The target was a 2Fe-2S iron-sulfur cluster-binding protein from Bacillaceae.

Target sequence: MKKDASARKDSFPSAPIEKKKPQKRPMKSVRPDVKNQRIVLSQKGNKYYVQPEKGKVLLDAALKQSQDVDYKCRKGTCGKCAVTVESGKDWLMPPSEREQSRLKEQVNKGVRLACQAVTR

Starting nanobody, numbered sequentially along the chain: QVQLVESGGGLVQPGGSLRLSCAASGFTDSIYTMGWFRQDPGKEREFVAALNWDYGVTAYADSVKGRFTISRDNAKNTLYLQMNNPKPEDTAVYYCARTEGGGGFGRLGAYDYWGQGTQVTVSS

Computed backbone of the complex, before any changes:
Amino acid sequence: MKKDASARKDSFPSAPIEKKKPQKRPMKSVRPDVKNQRIVLSQKGNKYYVQPEKGKVLLDAALKQSQDVDYKCRKGTCGKCAVTVESGKDWLMPPSEREQSRLKEQVNKGVRLACQAVTR
Amino acid sequence: QVQLVESGGGLVQPGGSLRLSCAASGFTDSIYTMGWFRQDPGKEREFVAALNWDYGVTAYADSVKGRFTISRDNAKNTLYLQMNNPKPEDTAVYYCARTEGGGGFGRLGAYDYWGQGTQVTVSS
Repeated sequence: MKKDASARKDSFPSAPIEKKKPQKRPMKSVRPDVKNQRIVLSQKGNKYYVQPEKGKVLLDAALKQSQDVDYKCRKGTCGKCAVTVESGKDWLMPPSEREQSRLKEQVNKGVRLACQAVTR
Repeated sequence: QVQLVESGGGLVQPGGSLRLSCAASGFTDSIYTMGWFRQDPGKEREFVAALNWDYGVTAYADSVKGRFTISRDNAKNTLYLQMNNPKPEDTAVYYCARTEGGGGFGRLGAYDYWGQGTQVTVSS
């Protein structure tokens, strides 16, 4: 089935916000609301804006998008990649066991390990 | 002893080119960010460009985008800044810097190690 080209744009270089377009038939490919698919993180008083890339590790997506989140081990053990998710948490898979073990109660306060968190 | 040594500074004419080098030695970690900052007398150091060694991702200050290129030679553990089409406002002392881990691109306070600097003067 061929789809209209009302595709979402701005997938990676920036994080614009856009309302979802009306749809009357099945759609595949990039959606117009990709601009509303933005995860806002904070770390050490700095804010970072990451467009989710389905299945990607949050840290990898952030760095690919020039959001220079601090990290070191990338194994979920050192904690240097800990970030607070200010908005967009629904774009992240639930915290992993590694994240829950390392962060404990901080997970309930919206803290994630960027090197372990996976985008939906 | 860890060390960052800049070289390649000097006098350059507007529209010319110059390449700065920063040799890193004594470091044992392989995950880090390196960058270039510059400073006019009496001002704070200003971000120029950075490279994440682990991911190969680069960032540039808006004022140098399209004119300067950051690169590396892994075998020599050396960072470069290719300065094309320099302008008089690019005149400054250029410093090489390195973080103790990944991240930190344009954030001055994230850099843990600094070189002594090399002067670049763009004639008017």

All structures and binding outcomes described here were computed, and none was measured experimentally.

The first step changed the nanobody's Asp54 to Val. This CDR2 aspartate formed a hydrogen bond with target Tyr71 and a salt bridge with target Arg74. Predicted affinity was far lower, and the starting design remained the incumbent, the best design so far. The variant could not be placed reliably on the target. Valine has neither a charge nor a hydrogen-bonding side chain, so it probably forfeited both interactions.

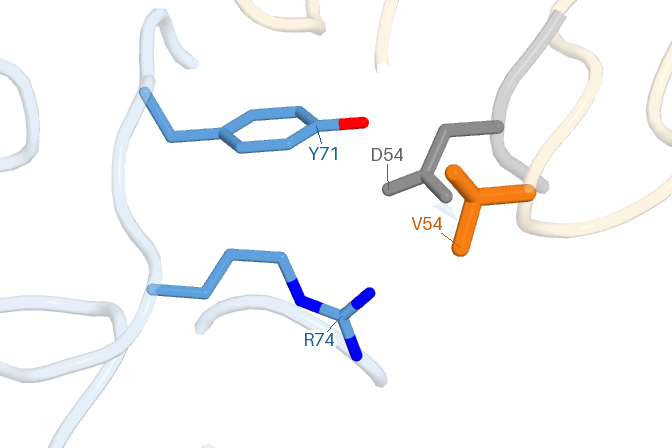
Asp54 to Val beside target Tyr71 and Arg74, with the old side chain in gray, the new one in orange and target residues in blue. Only one of the repeated predictions is pictured each time, with dashes for its possible hydrogen bonds; the description keeps to bonds found in a majority of the models.

Next came Gly102 to Tyr in CDR3, where the glycine made a backbone-to-backbone hydrogen bond with target Tyr71. Computed binding went down sharply, and the substitution was dropped. No dependable model of the complex emerged. Glycine lets a loop approach closely and bend in unusual ways, and a bulky ring may have prevented that backbone pairing.

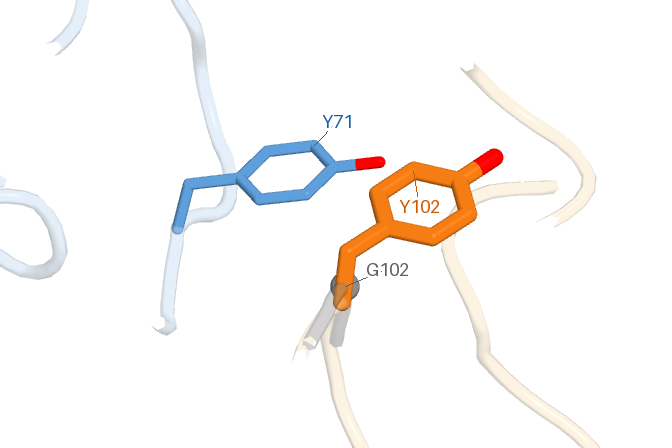
Gly102 to Tyr, overlaid on the earlier pose next to target Tyr71.

Asp54 to Ser returned to the nanobody residue that engaged target Tyr71 and Arg74. This variant was predicted to bind much worse, leaving the incumbent in place. Its binding mode was uncertain. Serine can hydrogen-bond but is short and neutral, so together with valine it suggested that the position needed a negative charge facing the arginine.

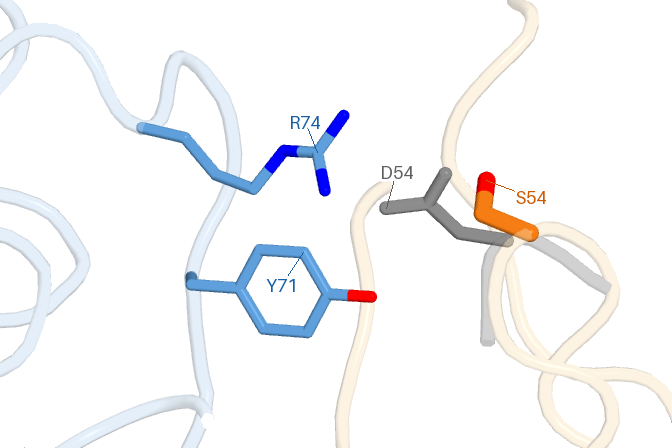
Asp54 to Ser, overlaid on the earlier pose with target Tyr71 and Arg74.

The following step tested Gly106 to Arg, at a CDR3 position that only grazed target Asp68. Predicted affinity was essentially unchanged, and the substitution was not kept. The arginine likewise just brushed Asp68, while nanobody Val57 picked up a contact with target Lys64. There seemed to be room for a large side chain, but the added positive charge found no salt bridge.

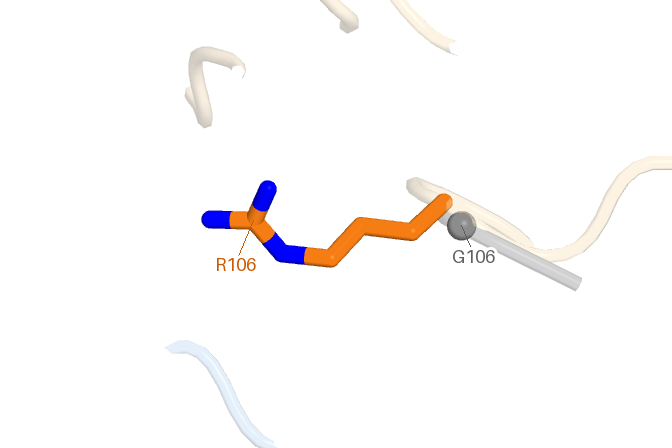
Gly106 to Arg, with no target residue near enough to be drawn.

Arg107 to His altered a well-connected CDR3 residue. The arginine rested against target Asn46, hydrogen-bonded to Tyr48 and the backbone of Asp68, and formed a salt bridge with Asp70. The substitution was expected to reduce affinity greatly and was discarded. It yielded no trustworthy pose. Histidine is shorter and mostly uncharged at neutral pH, so it probably could not span the same partners or complement the acidic patch.

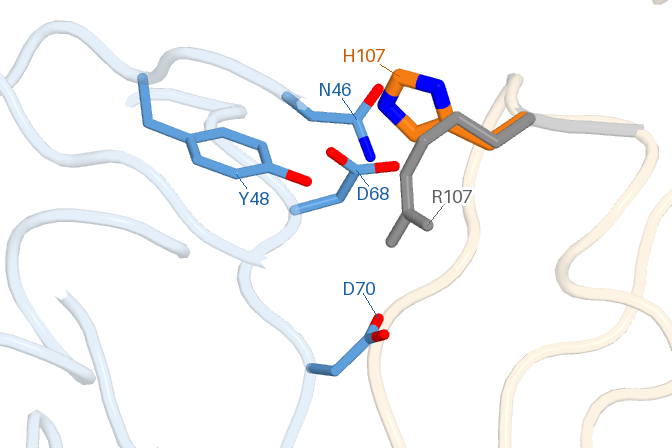
Arg107 to His, overlaid on the earlier pose among target Asn46, Tyr48, Asp68 and Asp70.

In CDR2, Tyr55 to Arg replaced a ring that lay against target Asp60, Leu63 and Tyr71 and hydrogen-bonded to Asp60 and Arg74. Computed binding fell steeply, so the incumbent stood. The model could not settle on a complex. Although arginine might have paired with Asp60, it would also have brought a positive charge to a partly hydrophobic site beside target Arg74.

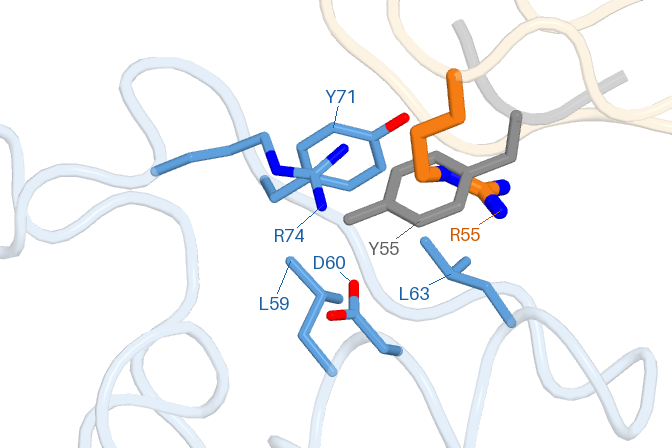
Tyr55 to Arg near target Leu59, Asp60, Leu63, Tyr71 and Arg74.

Tyr55 to Ile removed the same nanobody ring, with its packing and its hydrogen bonds to target Asp60 and Arg74. The variant was predicted to bind about as well as the incumbent and was not adopted. The pose shifted, and isoleucine touched only target Leu63. Elsewhere, nanobody Asp54 settled against target Tyr71, and nanobody Glu100 gained a backbone hydrogen bond to target Lys80. These contacts may have offset the losses, which implied that the tyrosine's hydrogen bonds were not indispensable.

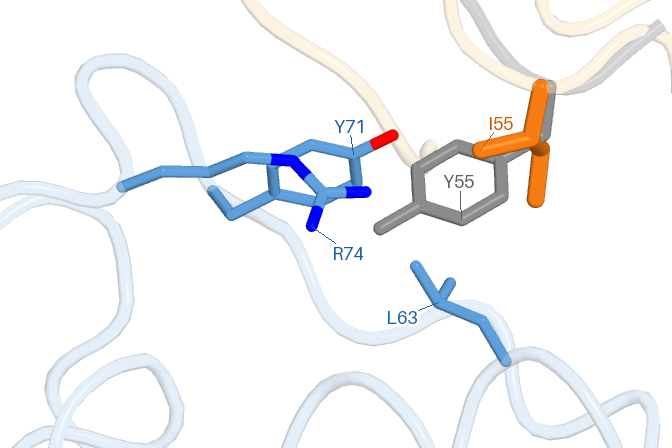
Tyr55 to Ile with target Leu63, Tyr71 and Arg74, the old nanobody overlaid on the new pose.

One step combined Tyr55 to Trp with Gly101 to Lys. The tyrosine occupied the site around target Asp60, Leu63, Tyr71 and Arg74, whereas the CDR3 glycine made only glancing contact with Tyr71. Predicted affinity was much lower, and neither substitution was kept. No reliable complex was obtained. Tryptophan may have been too large, or lysine may have disturbed the glycine-rich loop, but their effects could not be separated.

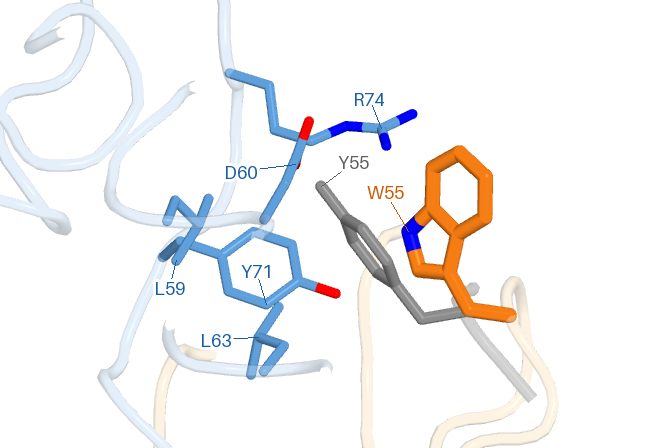
Tyr55 to Trp, overlaid on the earlier pose with target Leu59, Asp60, Leu63, Tyr71 and Arg74.

Another pair joined Tyr55 to Arg with Gly106 to Leu, changing the ring that sat against target Leu63 and Tyr71 and the glycine at the edge of target Asp68. The pair was expected to reduce affinity severely and was set aside. Again the pose was uncertain. Arg55 alone had given a similar result, so little could be learned about the leucine.

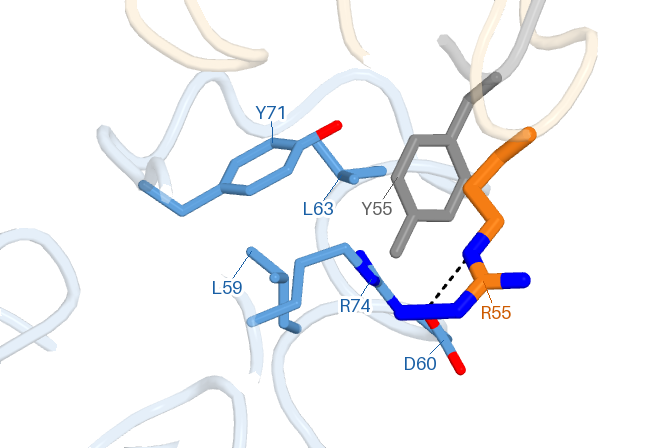
Tyr55 to Arg from the paired substitution, with target Leu59, Asp60, Leu63, Tyr71 and Arg74.

Asn52 to Asp exchanged an amide for a carboxylate at a CDR2 position that hydrogen-bonded to target Tyr71. Computed binding went up, and this variant became the incumbent. In a shifted pose, Asp52 kept the hydrogen bond and also packed against Tyr71, as did nanobody Asp54. Nanobody Ile31 in CDR1 gained contact with target Lys72, and nanobody Glu100 made a backbone hydrogen bond to target Lys80. A carboxylate is a stronger acceptor than an amide, which may have anchored the tyrosine more firmly.

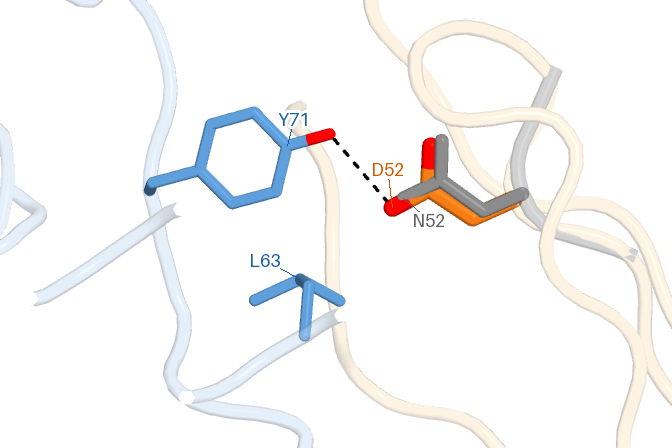
Asn52 to Asp with target Leu63 and Tyr71, the old nanobody overlaid on the new pose.

On this background, Asp54 to Glu lengthened the side chain that hydrogen-bonded to and packed on target Tyr71 while pairing with Arg74. Predicted affinity stayed about level, and aspartate was retained. Glutamate preserved the salt bridge and lay against Arg74, but gave up Tyr71. Nanobody Ile31 lost its packing on target Lys72, and nanobody Tyr55 its packing on Arg74. Set beside valine and serine, this pointed to charge mattering more than exact length.

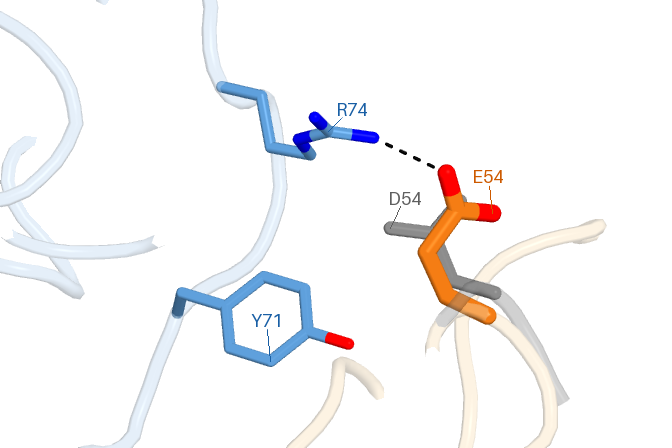
Asp54 to Glu beside target Tyr71 and Arg74.

Tyr55 to Met followed. In the incumbent, the tyrosine packed against target Leu59, Asp60, Leu63, Tyr71 and Arg74 and hydrogen-bonded to Asp60. The variant was predicted to bind far worse and was dropped. It had no well-defined pose. Isoleucine had been tolerated, albeit before Asp52 was introduced, so hydrophobicity alone did not appear sufficient. Methionine's flexibility may have counted against it, but the contacts did not explain the difference.

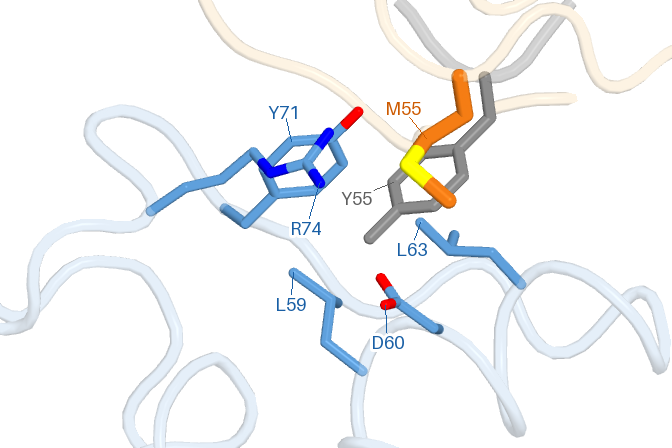
Tyr55 to Met among target Leu59, Asp60, Leu63, Tyr71 and Arg74.

Asp112 to Asn neutralized a CDR3 residue that had no persistent contact with the target. Computed binding hardly moved, and the incumbent was unchanged. Asparagine also stayed clear of the target, although the pose shifted and nanobody Ile31 lost contact with target Lys72. The negative charge at this position apparently contributed little.

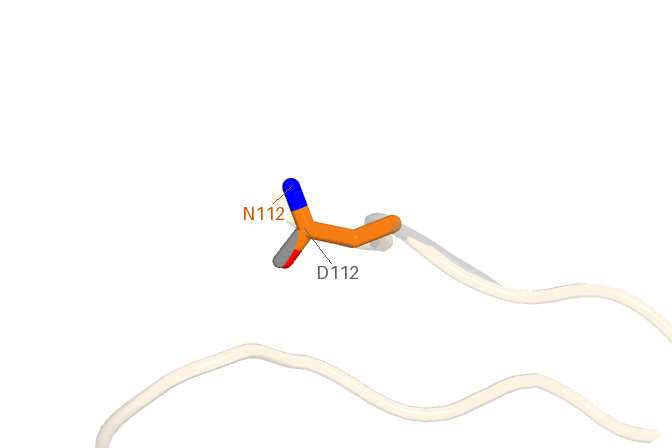
Asp112 to Asn, with the old nanobody overlaid on the new pose and no target residue near enough to be drawn.

Gly106 to Tyr put a ring where the nanobody had only skimmed target Asp68. The substitution was expected to enhance affinity and was carried forward along with Asp52. The pose adjusted, and Tyr106 packed against target Ser66 and Asp68, hydrogen-bonded to the Ser66 backbone and made a backbone hydrogen bond to Asp68. Since arginine had added nothing here, the benefit probably came from a flat ring and hydroxyl that fitted this loop, beyond simple bulk.

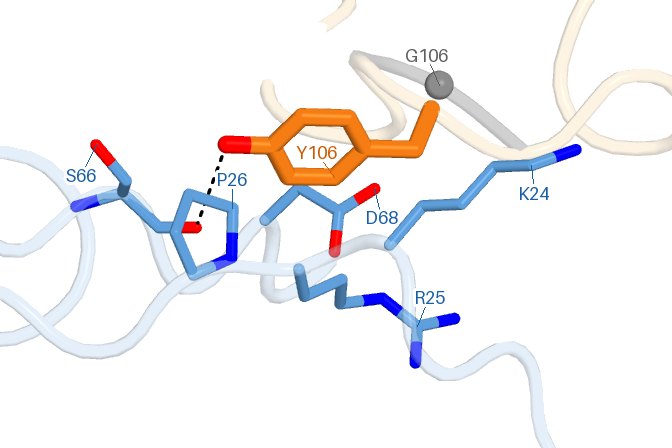
Gly106 to Tyr with target Lys24, Arg25, Pro26, Ser66 and Asp68, the old nanobody overlaid on the new pose.

Arg107 to Thr was then paired with Asp112 to Trp. The arginine hydrogen-bonded to target Tyr48 and the Asp68 backbone and formed salt bridges with Asp68 and Asp70, while Asp112 had no lasting partner. Predicted affinity was lower, and both substitutions were discarded. In the shifted pose, Thr107 only brushed target Lys19 and Asp68, and nanobody Tyr106 lost its packing on target Ser66. Trp112 reached target Lys9, nanobody Val57 met target Lys64, and nanobody Gly104 gained a backbone hydrogen bond to target Asp70. Losing the arginine's network was the likeliest cause, in line with the histidine result, though this step did not isolate it.

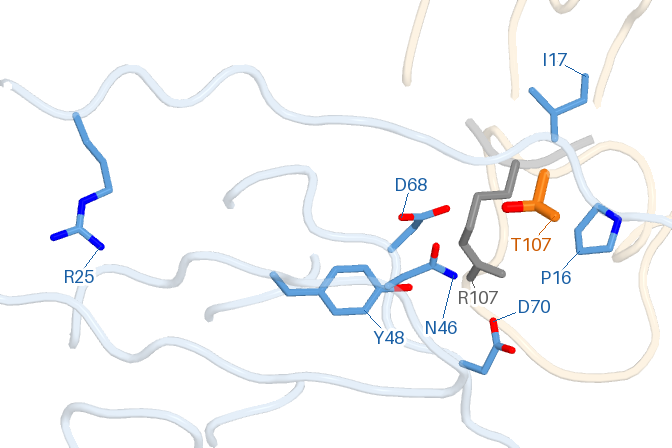
Arg107 to Thr with target Pro16, Ile17, Arg25, Asn46, Tyr48, Asp68 and Asp70.

Val57 to Ile was tested together with Asp112 to Lys. The CDR2 valine lightly touched target Leu63 and Lys64, and the aspartate lay away from the interface. This variant was predicted to bind better and took over as the incumbent. The pose shifted, Ile57 packed against Leu63, and nanobody Tyr55 regained a hydrogen bond to target Arg74. Lys112 found no steady partner. Isoleucine's extra carbon plausibly improved the hydrophobic fit, but an indirect effect of the charge reversal was also possible, so neither could be credited alone.

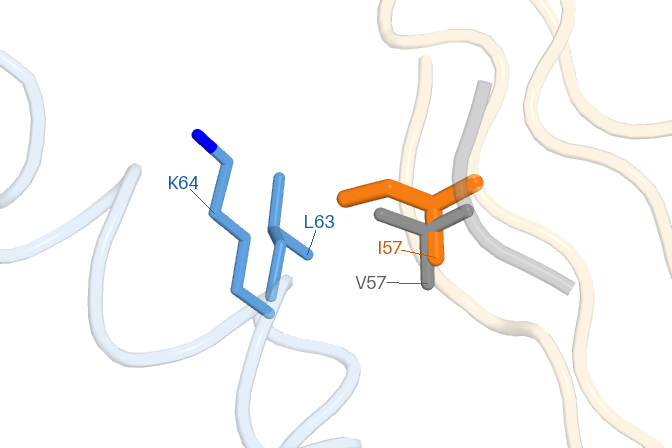
Val57 to Ile beside target Leu63 and Lys64.

Asp52 to Asn restored the original amide at the nanobody position that hydrogen-bonded to and packed against target Tyr71. Computed binding went down markedly, and aspartate stayed. Asparagine kept the hydrogen bond but not the packing. As the pose moved, nanobody Tyr55 lost contact with target Leu59, while nanobody Arg107 gained packing on target Asp68. These modest changes did not fully explain so large a drop, but the result reinforced the preference for a carboxylate.

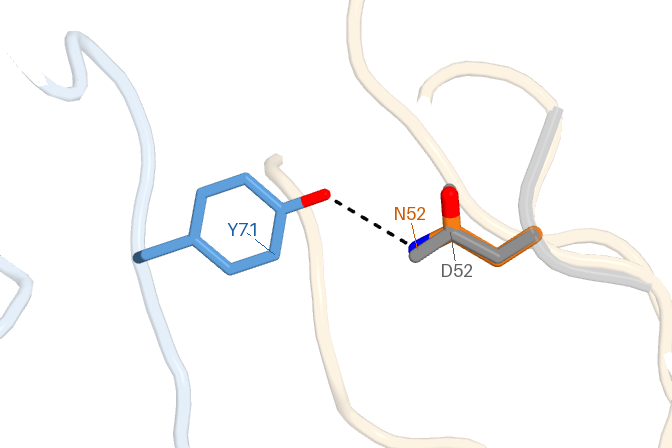
Asp52 to Asn next to target Tyr71, the old nanobody overlaid on the new pose.

The best design overall carried Asn52 to Asp, Val57 to Ile, Gly106 to Tyr and Asp112 to Lys. Its predicted affinity was far higher than that of the starting nanobody, and its interface was modelled with confidence.

Final sequence: QVQLVESGGGLVQPGGSLRLSCAASGFTDSIYTMGWFRQDPGKEREFVAALDWDYGITAYADSVKGRFTISRDNAKNTLYLQMNNPKPEDTAVYYCARTEGGGGFYRLGAYKYWGQGTQVTVSS

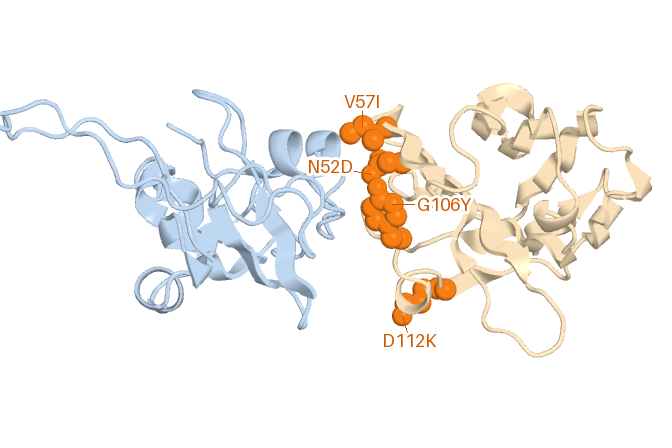
The final complex, with the target in pale blue, the nanobody in pale orange and the side chains that differ from the start as orange spheres.

The predictions favored a binder that surrounded target Tyr71 and complemented the charges on either side of it. In CDR2, that meant aspartate at 52 against Tyr71 and an acid, aspartate or glutamate, at 54 facing target Arg74. Tyrosine at 55 covered the target's helical patch of Leu59, Asp60 and Leu63, with isoleucine the only tolerated replacement tried. Ile57 added packing on Leu63, although its benefit was seen only alongside Lys112, and Ile31 in CDR1 rested on target Tyr71 and Lys72.

In CDR3, the predictions favored glycine at 102 for backbone pairing with target Tyr71, tyrosine at 106 against target Ser66 and Asp68, and arginine at 107 reaching target Tyr48, Asp68 and Asp70. Nanobody Gly104 and Phe105, which were never varied, held Asp68 through their backbones, and Phe105 also packed on target Leu63. The changes to avoid, by these predictions, were neutral residues at 54, a return to asparagine at 52, arginine or methionine at 55, a bulky ring at 102, and shorter, uncharged side chains at 107.